# Tuning a nanobody against a cupin protein

The target is a cupin domain-containing protein from Gammaproteobacteria, possibly just one domain of it.

Target sequence: PLTQIFTNEAGNSSSQPLIRRNEQAEWRDPETGYIRRTVSPSNLKLPFQIVEIEFPPHSRITYETNESSRVVQQQLWVVEGKIEIQLGETSYALGQGDCLAMQLDQPVIYSNHSAQVARYILVVSNQLVPALKESL

Starting nanobody: EVQLVESGGGLVQAGESLRLSCAASGSLTSTYIWGWYRQPPGKQREGVAAILPEGLTRYAESVKGRFAISKANAKNTVYLQMNSLRPEDTAVYYCKVLNGTTDYWGQGTQVTVSS

A model of the two together, with the target as the first chain:
Amino acid sequence: PLTQIFTNEAGNSSSQPLIRRNEQAEWRDPETGYIRRTVSPSNLKLPFQIVEIEFPPHSRITYETNESSRVVQQQLWVVEGKIEIQLGETSYALGQGDCLAMQLDQPVIYSNHSAQVARYILVVSNQLVPALKESL
Amino acid sequence: EVQLVESGGGLVQAGESLRLSCAASGSLTSTYIWGWYRQPPGKQREGVAAILPEGLTRYAESVKGRFAISKANAKNTVYLQMNSLRPEDTAVYYCKVLNGTTDYWGQGTQVTVSS
Repeated sequence: PLTQIFTNEAGNSSSQPLIRRNEQAEWRDPETGYIRRTVSPSNLKLPFQIVEIEFPPHSRITYETNESSRVVQQQLWVVEGKIEIQLGETSYALGQGDCLAMQLDQPVIYSNHSAQVARYILVVSNQLVPALKESL
Repeated sequence: EVQLVESGGGLVQAGESLRLSCAASGSLTSTYIWGWYRQPPGKQREGVAAILPEGLTRYAESVKGRFAISKANAKNTVYLQMNSLRPEDTAVYYCKVLNGTTDYWGQGTQVTVSS
């Protein structure tokens, strides 16, 4: 303990394909308290990222987007509870096991109307793709 | 190790605009999250705006439509454009970045809005 020659943690963490649960960043939304955990290794250039959300009961979040000719694609897979997703003027009610594919090109509202936590997985493209309204 | 430096605060009159900047020194991962927070006099720190890696933004209801968060990835900098300022927007404004498992905070910049 007084004399050490071991430097374990930092020696091989970058570029590794494995990320342990305790190395995954968690972000708490300051208004609602929902928790966003980045599951995928952040130091690799992966085509997709996996994110887990823990969404509190009786909570609502609105996200806005920047306009772009290229947009992020996302799939949302519910593993526990229920969540309602409003994309523009269309609402989707998802329960356990449901999956919604969506583009992040318009405002989106997430609502958990239930008394139970909703947990869902996001698969988010790291590559921008052309928006659906392609010209030519 | 990341250090954050805020700038752009000051004294303005109600209805005017300010633009805050927060520059990060050091290395950021590819999936970091920026946030702006504020602490009004005698109150607890509260969230103002956030921008996610995928470009989604969110705002506190009290500032929605008046404030806009943006980022310049090439400069590792986040901005808060504050329009139509009100006396209740008076606060110390802090930027935060979540990088890896660590939250980094700036030291804060004072914004004072007089009527």

The site lies mostly on strands, where the target offers aromatic Trp27 and Tyr63 and charged Arg36 and Glu64, with loops adding Ser42 and Leu104. The nanobody reaches it with all three binding loops, CDR1 to CDR3. Numbering is sequential along each chain and follows no antibody scheme. All structures and outcomes here are computed rather than measured, and real binding may differ.

## Tyr59→Trp + Lys96→Arg + Leu98→Arg

Tyr59→Trp in CDR2, with Lys96→Arg + Leu98→Arg in CDR3, comes out behind the starting design in the prediction. Trp59 rests on target Glu64 as tyrosine did, and Arg96 finds no lasting partner. Arg98 keeps leucine's contact with target Trp27 but loses Ala25. Packing also thins elsewhere, though no single mutation can be blamed.

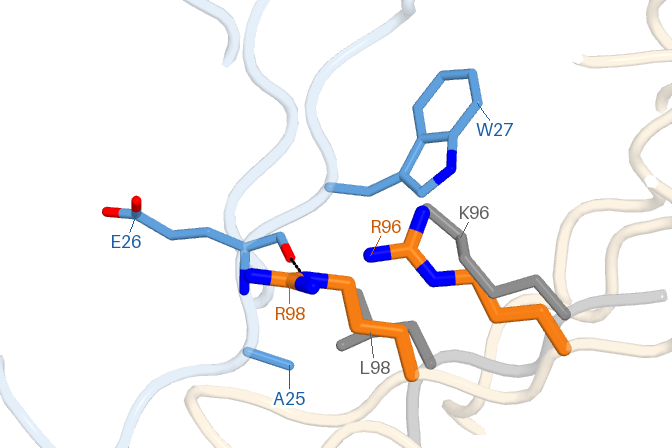
Leu98→Arg and Lys96→Arg near target Ala25, Glu26 and Trp27, with old side chains gray, new ones orange and target residues blue. These views use one predicted model apiece and draw its polar contacts as dashes; a bond that most other predictions lack is treated as absent in the text.

## Ile33→Glu

The calculation disfavors Ile33→Glu in CDR1. Glutamate still lies against target Trp27, but brings a negative charge close to target Asp29. Repulsion and a less hydrophobic partner for the ring are plausible costs.

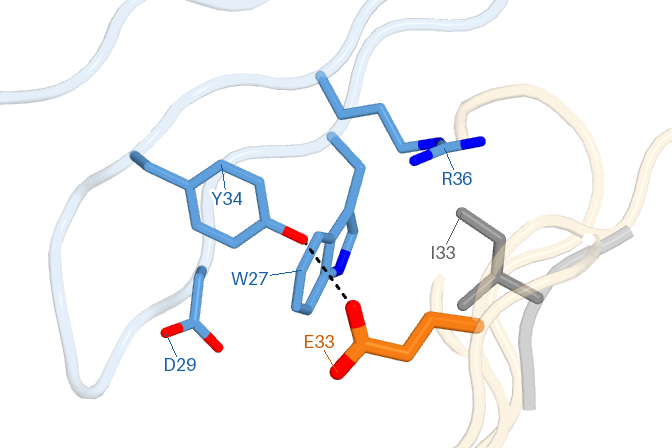
Ile33→Glu near target Trp27, Asp29 and Arg36.

## Thr29→Pro + Glu54→Leu

Thr29→Pro + Glu54→Leu, spanning CDR1 and CDR2, comes out far behind. Originally, Thr29 touches target Ser42 and Glu54 forms a salt bridge with target Arg36. Leucine cannot keep that charge pair, and proline restricts the backbone, but this candidate cannot be placed reliably on the target, so its contacts are unknown.

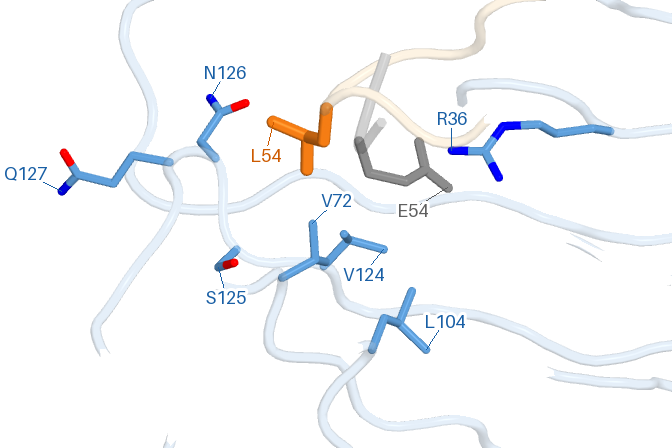
Glu54→Leu near target Arg36, Val72 and Leu104.

## Leu98→Ile

Leu98→Ile in CDR3 finishes about level with the starting design, which is retained. Isoleucine, branching closer to the backbone, holds target Trp27 but lets go of Ala25. That alanine contact therefore seems dispensable here.

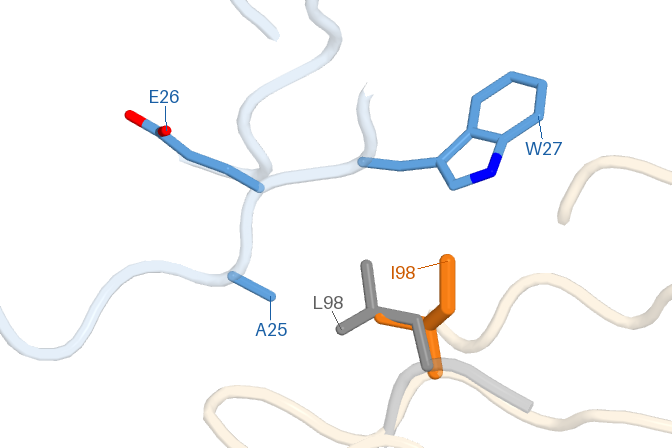
Leu98→Ile beside target Ala25, Glu26 and Trp27.

## Ile33→Tyr + Pro53→Glu

Pairing Ile33→Tyr in CDR1 with Pro53→Glu in CDR2 leaves the prediction essentially unchanged, and neither is kept. Tyr33 stays on target Trp27, reaches Arg36 and hydrogen-bonds to Thr38. Glu53 forms a salt bridge with target Arg36, which proline only grazed, but binder Glu54 loses its own. The bridge is apparently traded rather than added.

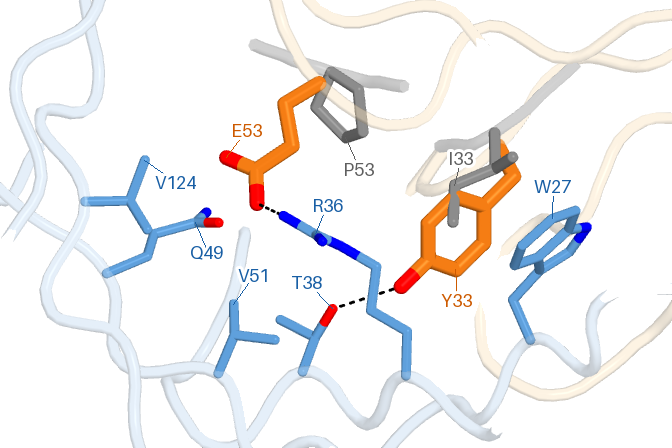
Ile33→Tyr and Pro53→Glu near target Trp27, Arg36 and Thr38.

## Leu52→Phe

Leu52→Phe in CDR2 is favored by the calculation and gives the best design so far. Where leucine meets only target Tyr63, phenylalanine also reaches Trp27 and Arg36. Its broad ring probably suits this patch because both aromatic and arginine side chains offer flat surfaces to pack against.

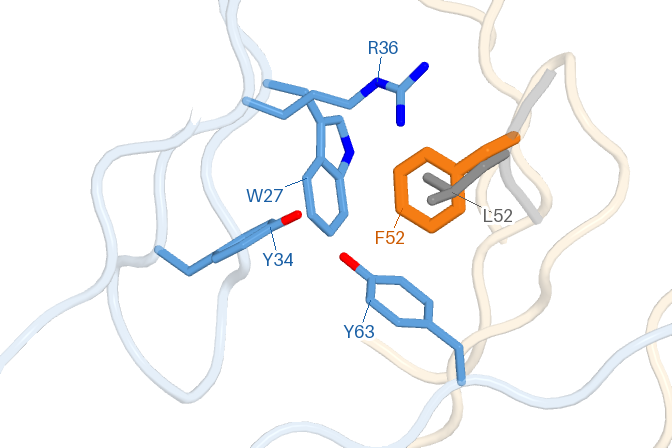
Leu52→Phe among target Trp27, Arg36 and Tyr63.

## Thr31→Tyr + Tyr32→Ala

Added to the Phe52 design, Thr31→Tyr + Tyr32→Ala in CDR1 comes out ahead, and both are carried forward. Tyr31 preserves contacts with target Ser42 and Gln49, also covers Thr38 and Ser40, and hydrogen-bonds to Asn126, although binder Ser30 loses its hydrogen bonds to target Ser42. Binder position 32 has no stable partner before or after. Tyr31 is thus the likelier contributor, but neither mutation is tested alone.

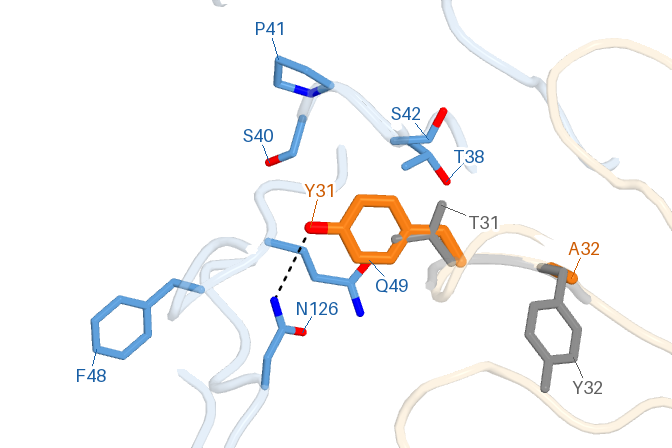
Thr31→Tyr and Tyr32→Ala near target Thr38, Ser42, Gln49 and Asn126.

## Thr29→Pro

On its own, Thr29→Pro in CDR1 falls far behind the best design so far. Proline still touches target Ser42, while binder Tyr37 and Arg58 lose packing against target Pro30 and Asp29, respectively. The local contacts do not explain so large a drop, and proline's rigid backbone may simply not suit this loop.

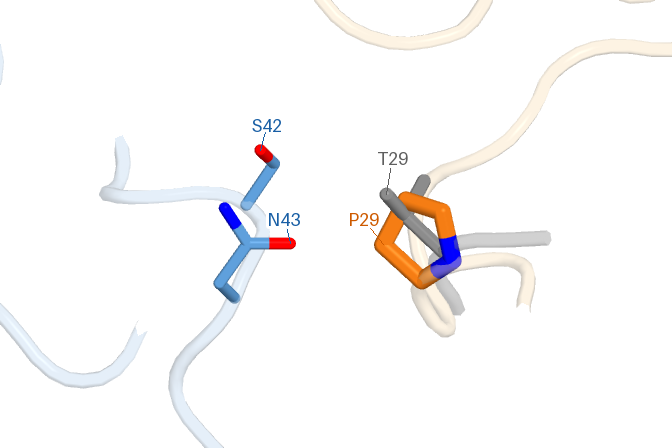
Thr29→Pro beside target Ser42 and Asn43.

## Gly100→Tyr

Gly100→Tyr in CDR3 makes little difference to the prediction and is set aside. Glycine just brushes target Ala25. Tyrosine also skims target Ile19, Glu23 and Ser42, but settles against none of them, which may be why its bulk adds nothing.

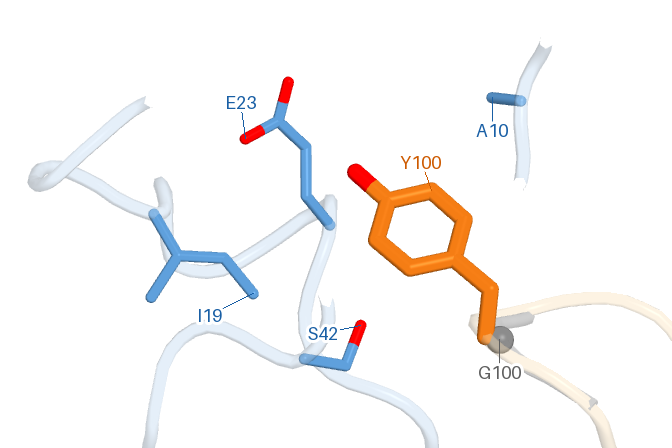
Gly100→Tyr near target Ile19, Glu23 and Ser42.

## Leu56→Ile + Lys96→Phe + Leu98→Met

Leu56→Ile in CDR2, together with Lys96→Phe + Leu98→Met in CDR3, is disfavored. Each extends its predecessor's contacts: Ile56 adds target Thr65 to Tyr63 and Leu104, Phe96 settles onto target Trp27, and Met98 adds target Glu26. Only the packing of binder Arg58 on target Asp29 disappears, so the contacts leave this result unexplained.

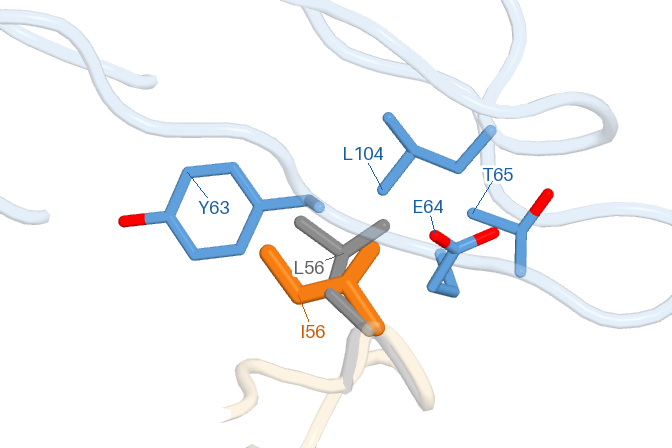
Leu56→Ile near target Tyr63, Thr65 and Leu104.

## Ser30→Asp + Arg58→Thr + Gly100→Tyr

With one mutation in each CDR, Ser30→Asp + Arg58→Thr + Gly100→Tyr comes out ahead in the prediction, and all three join the best design so far. Asp30 forms a salt bridge with target Lys45, where serine had no steady partner. Thr58 gives up arginine's bridges to target Asp29 and Glu31 but stays against Ile61 and Tyr63. Binder Glu54 also gains a hydrogen bond to target Gln49.

Tyr100 remains at the margin and was neutral alone. The gain probably comes from one or both of the other mutations.

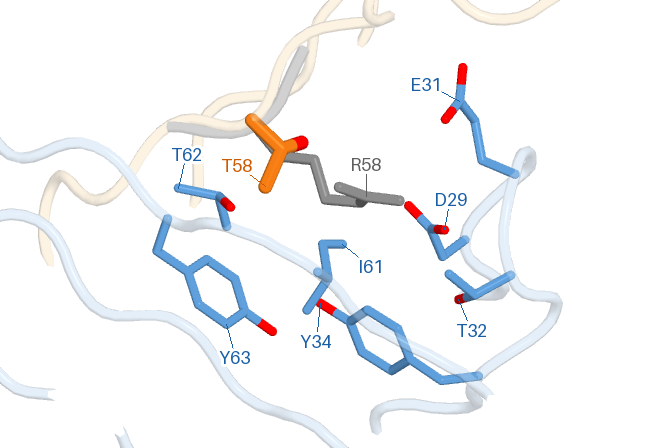
Arg58→Thr near target Asp29, Glu31, Ile61 and Tyr63.

## Thr58→Ala

The calculation strongly disfavors Thr58→Ala in CDR2. Alanine still meets target Tyr63 but no longer reaches Ile61. Arginine and threonine both touch the pair, suggesting that this position needs enough side chain to span them.

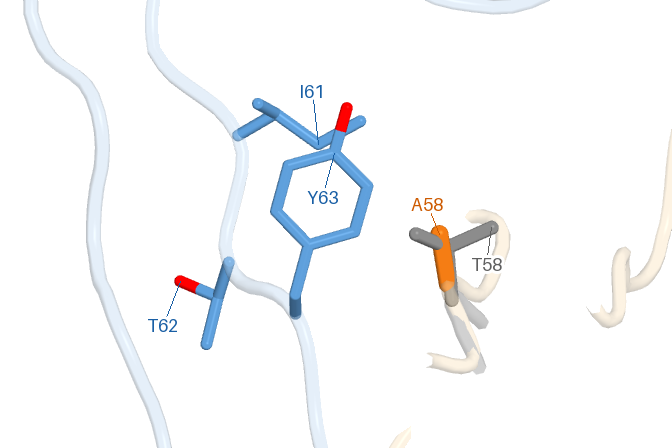
Thr58→Ala beside target Ile61, Thr62 and Tyr63.

## Thr29→Val + Tyr31→Asp + Glu54→Asn

The candidate with Thr29→Val + Tyr31→Asp in CDR1 and Glu54→Asn in CDR2 comes out behind. Val29 adds target Asn43, but Asp31 exchanges tyrosine's broad packing for a hydrogen bond to target Ser42. Neutral Asn54 loses the bridge to target Arg36 and the hydrogen bond to Gln49. The losses at either position could account for the decline.

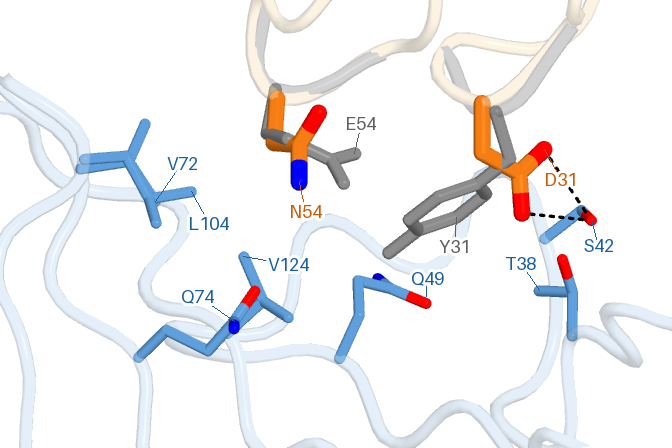
Tyr31→Asp and Glu54→Asn near target Ser42, Gln49, Val72 and Leu104.

## Thr29→Leu + Tyr31→Leu

Thr29→Leu + Tyr31→Leu in CDR1 lands far behind in the prediction. Leu29 loses threonine's contact with target Ser42, whereas Leu31 covers target Thr38, Ser42 and Gln49 as tyrosine did. This points toward binder position 29, although losing the aromatic ring may also matter.

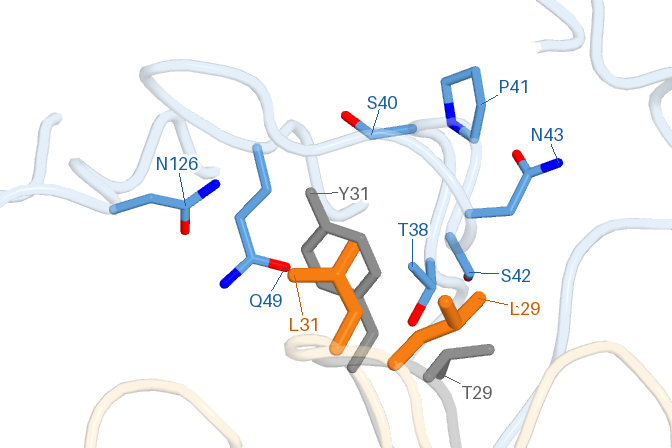
Tyr31→Leu and Thr29→Leu near target Thr38, Ser42 and Gln49.

## Thr29→Ile + Asp30→Glu

The CDR1 pair Thr29→Ile + Asp30→Glu is disfavored by the calculation. Ile29 stays on target Ser42, but Glu30 only grazes target Lys45, and the salt bridge is gone. Since the charge is unchanged, side-chain length may be at issue, though isoleucine could share responsibility.

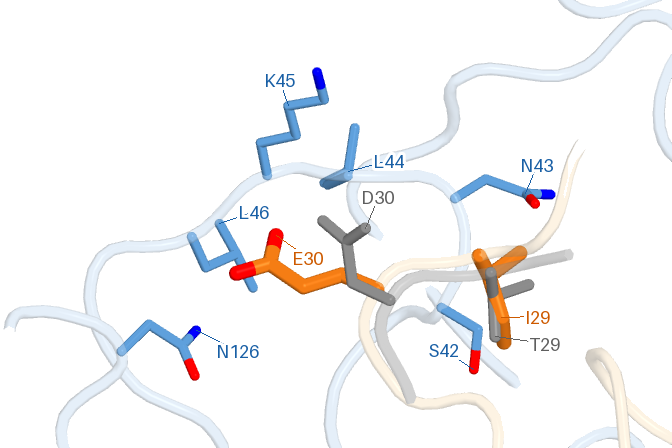
Asp30→Glu and Thr29→Ile near target Ser42, Lys45 and Asn126.

## Ile33→His + Thr57→Trp

Combining Ile33→His in CDR1 with Thr57→Trp in CDR2 puts the candidate far behind. His33 retains target Trp27 and hydrogen-bonds to Arg36. Trp57 keeps the backbone hydrogen bond with target Glu64 and spreads over Glu64, Thr65 and Asn66. Meanwhile, binder Thr29, Tyr31 and Glu54 lose their links to target Ser42, Thr38 and Gln49, respectively. The new contacts may come at the price of shifting the established fit.

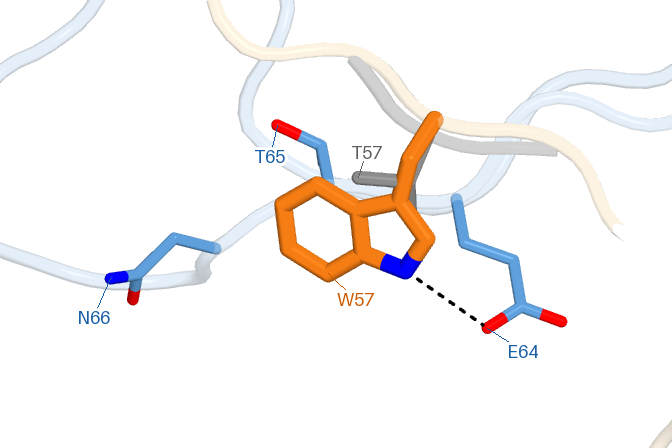
Thr57→Trp beside target Glu64, Thr65 and Asn66.

## The final design

The best design overall carries Ser30→Asp + Thr31→Tyr + Tyr32→Ala + Leu52→Phe + Arg58→Thr + Gly100→Tyr. It comes out far ahead of the start in the prediction, with a confidently modelled interface.

Final nanobody: EVQLVESGGGLVQAGESLRLSCAASGSLTDYAIWGWYRQPPGKQREGVAAIFPEGLTTYAESVKGRFAISKANAKNTVYLQMNSLRPEDTAVYYCKVLNYTTDYWGQGTQVTVSS

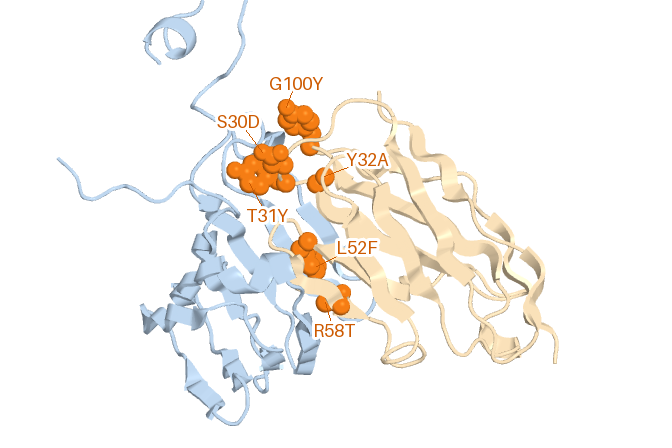
The final complex, with the target pale blue, the nanobody pale orange and the mutated side chains as orange spheres.

## What this target wants from a binder

In CDR2, the predictions favor an aromatic ring at position 52 against target Trp27, Arg36 and Tyr63, and a side chain such as threonine at binder position 58 that spans target Ile61 and Tyr63. Single mutations support both preferences. The favored designs also keep binder Glu54 paired with target Arg36, and the backbone of binder Thr57 bonded to target Glu64.

In CDR1, where the evidence comes mostly from combined mutations, they favor Thr29 against target Ser42, a short acid at binder position 30 facing target Lys45, and Tyr31 across target Thr38, Ser42 and Gln49. The binder's hydrophobic Ile33 and, from CDR3, Leu98 help cover target Trp27.

The calculations argue against proline at binder position 29, alanine at 58, and an acid at 33 near target Asp29. Every candidate that replaces binder Thr29 or Glu54 falls behind, and extra contacts bring no assured predicted gain, especially when existing ones are lost.